# Mutating a minibinder against a cytosine methyltransferase

The target was a cytosine methyltransferase from Flavobacteriaceae.

Target sequence: MKKKNLITSRRELRQNLTPAEAQLWKYIQKKQLAGRKFRRQHQIENYIVDFYCAKEKIIIELDGEIHFNTVNREQDYLRDKHLMKLGYKVLRFENKQVFEDLKQILNEIESNFKNV

Starting binder sequence: QNFSSPEEMFEYFLRESKKIIEGIKGDEDARNIAQQAYDWIEEAKEKGDVTYAFILYKFIYENFANQ

All structures and outcomes described here were computed, and none was measured in an experiment.

## Candidate 1: W40L

One would expect the W40L variant, compared with the parent sequence (the best design so far), to bind the target more weakly. Trp40, on the binder's second helix, had rested against target Thr18, Pro19, Ala20, Asn95 and Phe99, whereas leucine only grazed Pro19. The smaller side chain probably could not span the surface covered by the broad indole ring, and tryptophan was kept.

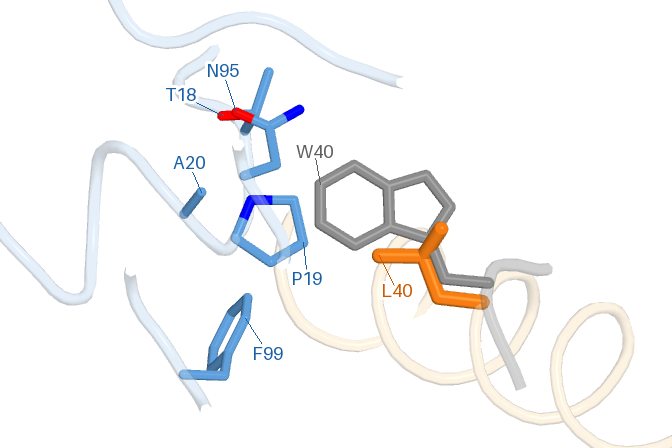
W40L beside target Thr18, Pro19, Ala20, Asn95 and Phe99, with the old side chain gray, the new one orange and target residues blue. Throughout, dashed lines are the polar contacts of just the one model drawn; the text follows the consensus of the predictions, so the two can differ.

## Candidate 2: N63E

When N63E was introduced, the modelled complex was weaker. Asn63, on the binder's third helix, had formed a hydrogen bond with target Lys26. Glutamate lay against the same lysine and formed a salt bridge with it. A charge pair does not always repay the cost of shedding water, which may explain why the neutral amide fared better. Asn63 stayed.

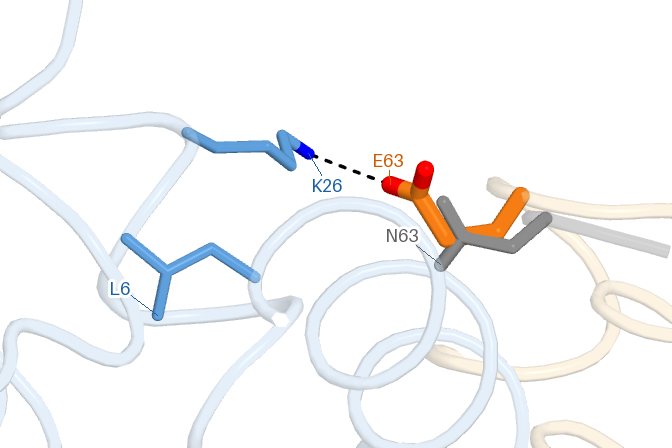
N63E with target Leu6 and Lys26.

## Candidate 3: I55H

The short version for I55H: likely better binding. Ile55, on the binder's third helix, had touched only target Phe99. Histidine preserved that contact and also reached target Glu100, while binder Tyr52 gained a backbone hydrogen bond with that glutamate. A ring that is both flat and polar plausibly suited this border between an aromatic and an acidic residue. I55H became part of the parent sequence.

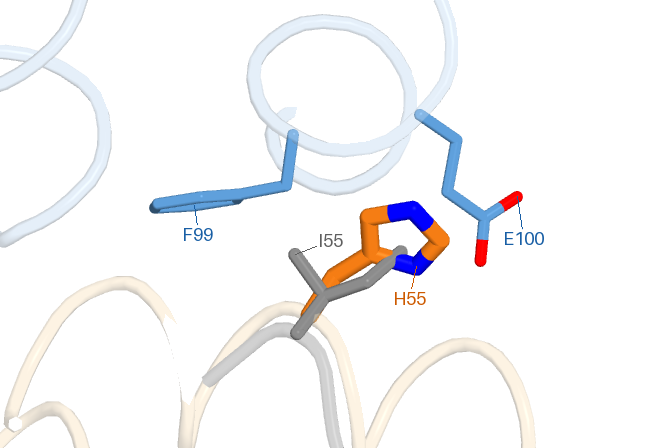
I55H with target Phe99 and Glu100.

## Candidate 4: W40V and F59M

There was reason to expect that W40V and F59M together made binding far weaker. Binder Trp40 and Phe59, the latter on the third helix, had both leaned on target Pro19 and Phe99, with Phe59 also meeting target Gln23. The variant could not be placed reliably on the target. Removing both rings probably hollowed out the hydrophobic center of the interface, although each mutation's share was unknown. Neither was kept.

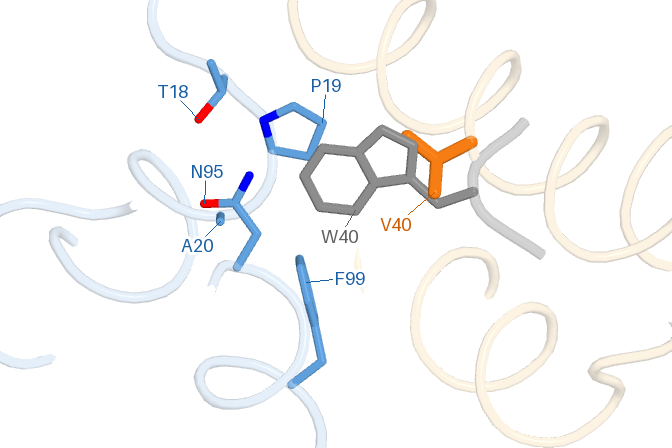
W40V with target Thr18, Pro19, Ala20, Asn95 and Phe99.

## Candidate 5: F59Y

Predicted affinity after F59Y stood below that of the parent sequence. Tyrosine met target Pro19, Gln23 and Phe99 just as phenylalanine had, but Ile33, on the binder's second helix, lost its contact with target Leu17. Accommodating the extra hydroxyl may have shifted how the binder sat, a reminder to look beyond the mutated residue. Phe59 was retained.

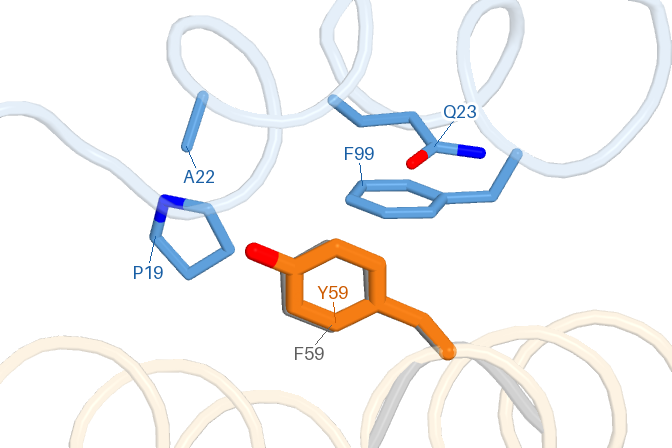
F59Y with target Pro19, Ala22, Gln23 and Phe99, the old binder laid onto the new pose.

## Candidate 6: N32Q and Y52S

One would expect the variant carrying N32Q and Y52S to bind much more weakly than the parent sequence. Asn32, on the binder's second helix, had only brushed target Asn16. Tyr52, on its third, had lain against target Lys96 and Phe99 and made the backbone hydrogen bond with Glu100. No dependable bound arrangement emerged for the variant. Losing the tyrosine ring seemed the likelier cause, but neither mutation was tried alone, and both were dropped.

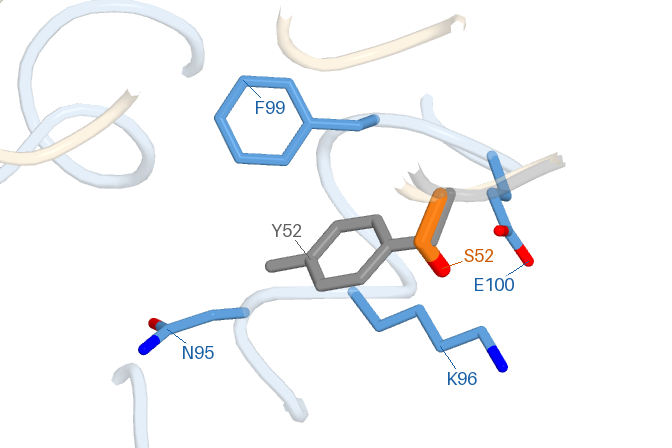
Y52S with target Asn95, Lys96, Phe99 and Glu100, the variant laid onto the earlier design's pose.

## Candidate 7: L56Y and F59W

When L56Y and F59W were introduced, the complex was predicted to be far weaker. Leu56 and Phe59 sat about a turn apart on the binder's third helix, and both had pressed against target Phe99. The variant's position on the target was too uncertain to assign contacts. Enlarging both neighbors at once may have overcrowded a closely fitted surface. The parent sequence was unchanged.

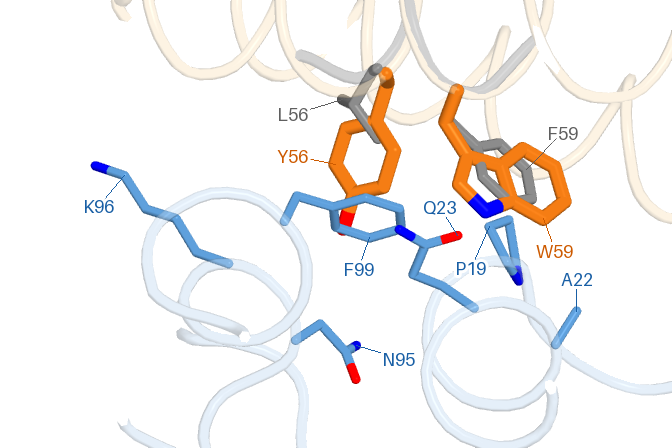
L56Y and F59W with target residues including Pro19, Gln23 and Phe99, the variant laid onto the earlier design's pose.

## Candidate 8: W40R

The short version for W40R: likely much worse binding. With arginine in place of binder Trp40, no convincing complex was found. Arginine is large, but it is also flexible and charged, and presumably made a poor cover for the largely nonpolar patch around target Pro19, Ala20 and Phe99. Taken with W40L, this suggested that the position needed both breadth and hydrophobicity. Trp40 remained.

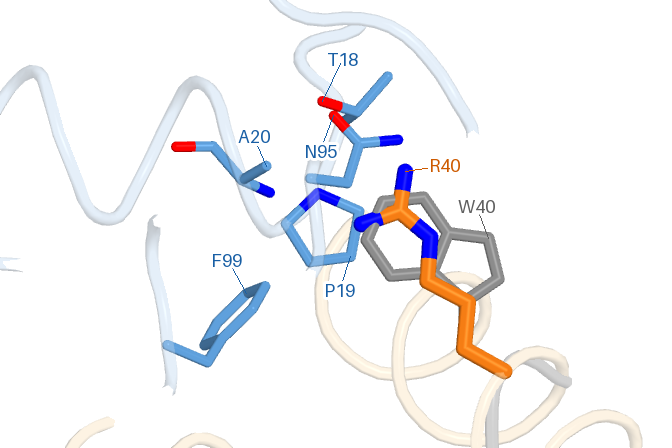
W40R with target Thr18, Pro19, Ala20, Asn95 and Phe99, the variant laid onto the earlier design's pose.

## Candidate 9: T51K

There was reason to expect that T51K made binding stronger. Thr51, on the binder's third helix, had scarcely reached target Glu100, while the longer lysine settled against it. No salt bridge appeared, but a positive charge may still have helped near this glutamate, which also lay close to the negatively charged binder Asp49. T51K joined I55H in the parent sequence.

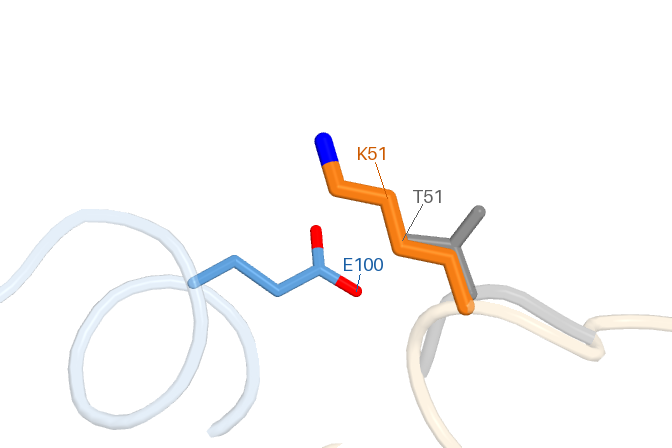
T51K with target Glu100.

## Candidate 10: P6D and R31W

After P6D and R31W, computed affinity stood above that of the parent sequence. Position 6 lay on the binder's first helix and position 31 on its second, and neither engaged the target consistently before or after mutation. The contacts therefore did not explain the gain, nor could it be assigned to one mutation. Both were carried forward.

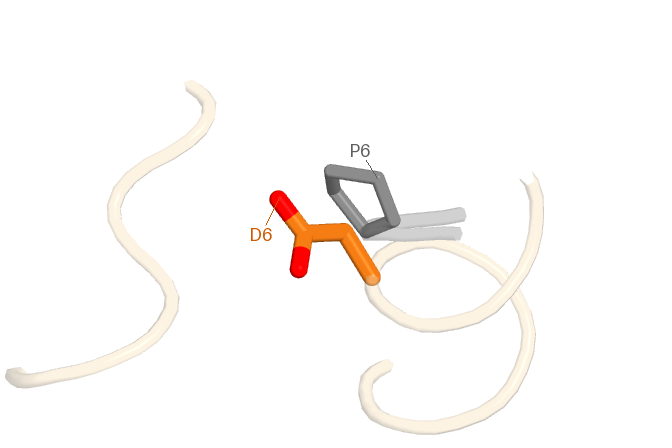
P6D, with no target residue close enough to be drawn.

## Candidate 11: Y52W and F59L

One would expect the variant with Y52W and F59L to bind far more weakly than the parent sequence. Binder Trp52 still met target Lys96 and Phe99 but lacked the backbone hydrogen bond with Glu100. Binder Leu59 held on to target Pro19 and Phe99 but fell short of Gln23.

Elsewhere, binder Trp40 lost target Phe99, and binder His55 lost target Glu100. Binder Asp49 was also no longer near that glutamate, though any relief from repulsion was evidently insufficient. The pair seemed to have loosened the fit around target Phe99 and Glu100, and it was discarded.

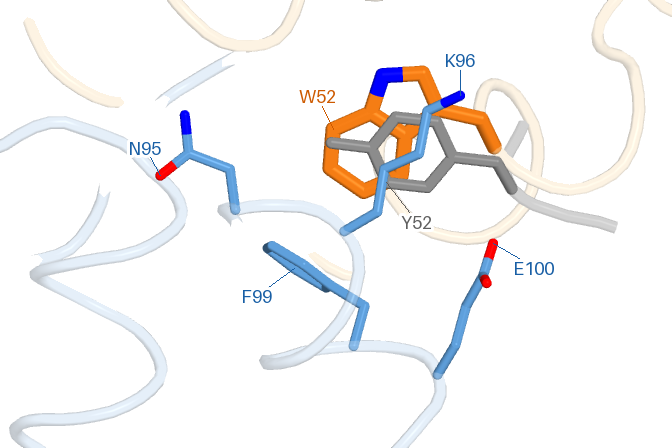
Y52W with target Asn95, Lys96, Phe99 and Glu100.

## Candidate 12: F54Y

When F54Y was introduced, the predicted strength of the complex was essentially no different. Although position 54 sat on the binder's third helix beside His55, neither phenylalanine nor tyrosine made lasting contact with the target. The added hydroxyl apparently had little to gain or disturb there, and the parent sequence kept Phe54.

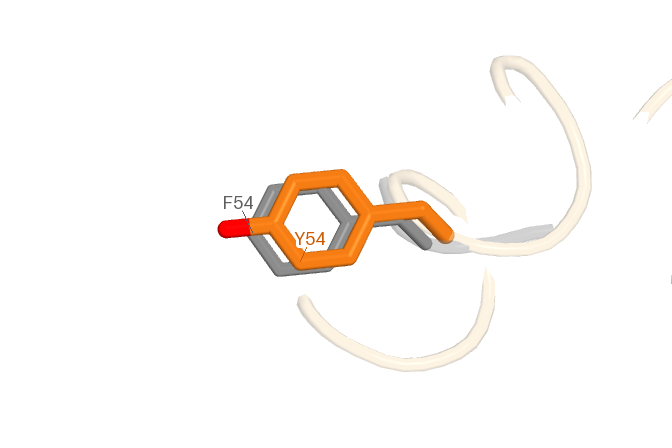
F54Y, with no target residue near enough to be shown.

## Candidate 13: Q36E

The short version for Q36E: likely little or no change in binding. Gln36, on the binder's second helix, had touched target Pro19 and formed a hydrogen bond to the backbone of target Leu17. Glutamate, similar in shape but lacking the amide donor, kept the proline contact and lost the bond. That bond thus appeared to contribute little on balance. The mutation was not adopted.

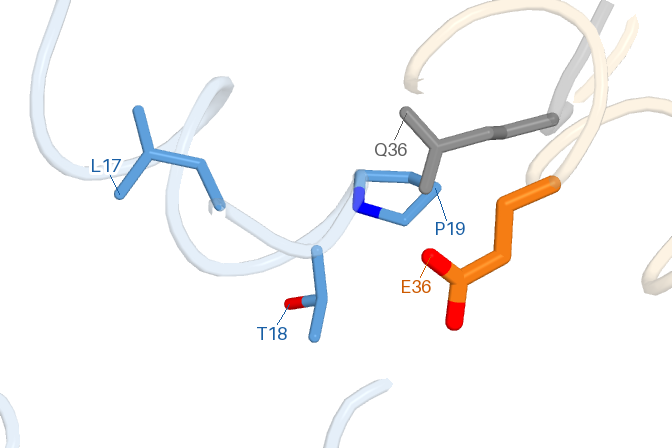
Q36E with target Leu17, Thr18 and Pro19.

## Candidate 14: N63Y

There was reason to expect that N63Y made binding weaker. Tyrosine at binder position 63 rested against target Ala22 but gave up the hydrogen bond with target Lys26. Since glutamate had also fared worse here, a compact, neutral hydrogen-bonding group seemed to suit this site better than a charge or a bulky ring. Asn63 again stayed.

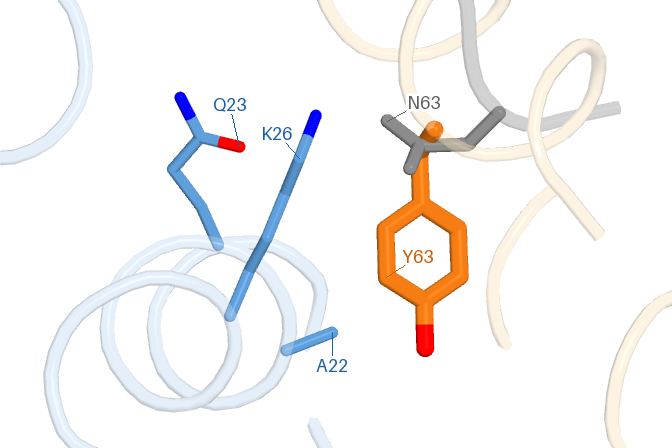
N63Y with target Ala22, Gln23 and Lys26.

## Candidate 15: F59K

Predicted affinity after F59K stood far below that of the parent sequence. Binder Phe59 had nestled among target Pro19, Gln23 and Phe99, and with lysine no trustworthy binding mode emerged. As with W40R, the likely problem was exchanging an aromatic ring for a charge that would be costly to bury against nonpolar neighbors. The mutation was rejected.

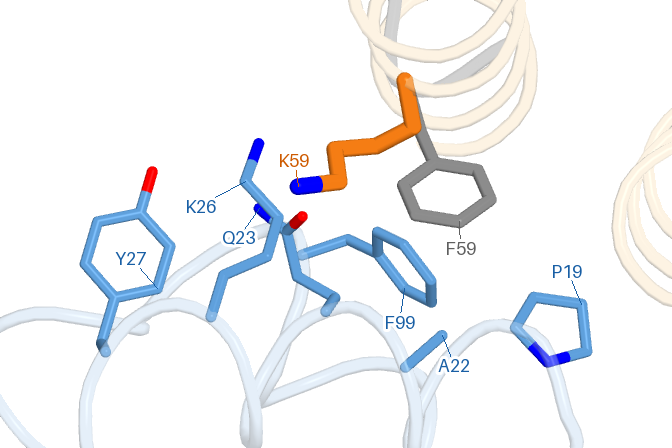
F59K with target residues including Pro19, Gln23, Lys26 and Phe99, the variant laid onto the earlier design's pose.

## Candidate 16: D29Q

One would expect the D29Q variant to bind the target about as tightly as the parent sequence. Asp29, on the binder's second helix, had made only glancing contact with target Gln15, and glutamine skimmed both Gln15 and Leu17. Such marginal contacts probably counted for little with either side chain, and Asp29 was left in place.

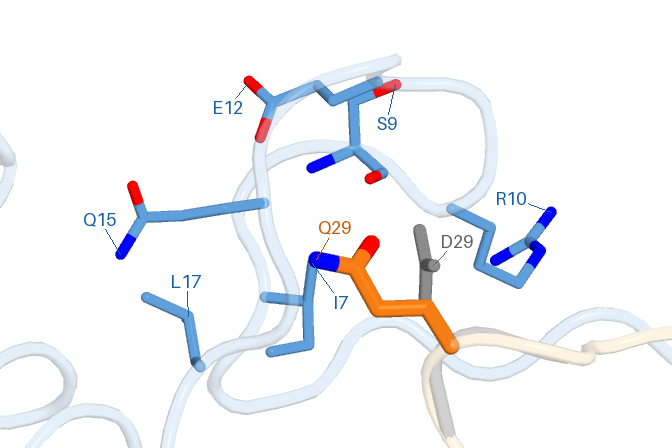
D29Q with target residues including Gln15 and Leu17, the old binder laid onto the new pose.

## The resulting design

The best design overall was candidate 10, which carried P6D, R31W, T51K and I55H. It was predicted to bind far better than the starting design, and its interface was modelled with confidence.

Final binder sequence: QNFSSDEEMFEYFLRESKKIIEGIKGDEDAWNIAQQAYDWIEEAKEKGDVKYAFHLYKFIYENFANQ

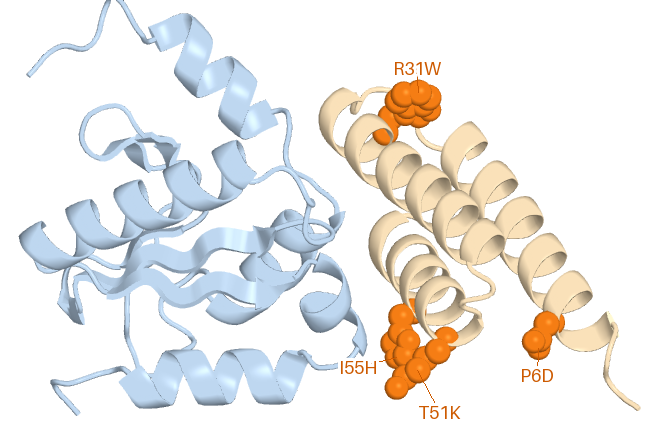
The whole final complex, with the target pale blue, the binder pale orange and the side chains that differ from the start as orange spheres.

## What this target wants from a binder

The predictions favored an aromatic core over target Pro19 and Phe99, supplied by the binder's second and third helices. Binder position 40 did best with the broad ring of tryptophan, and position 59 with phenylalanine, where even an added hydroxyl was unfavorable. Binder Tyr52 and Leu56 also lined target Phe99 and seemed worth preserving, although each was changed only alongside another mutation. Binder Ile33 and Ala37 added nonpolar contact with target Pro19 but were never varied.

Around that core, the predictions favored histidine at binder position 55 and lysine at 51, both reaching target Glu100, and a small neutral amide at 63 facing target Lys26. Binder Lys47 and Asp49 formed salt bridges with target Glu65 and Lys96, respectively, though their value went untested. The mutations tried at binder positions 29, 36 and 54 made little difference, while P6D and R31W helped as a pair without an evident interface reason.

The predictions argued against shrinking or charging the core aromatics, enlarging binder positions 56 and 59 together, and trading the hydrogen bond at position 63 for a salt bridge or a bulky ring.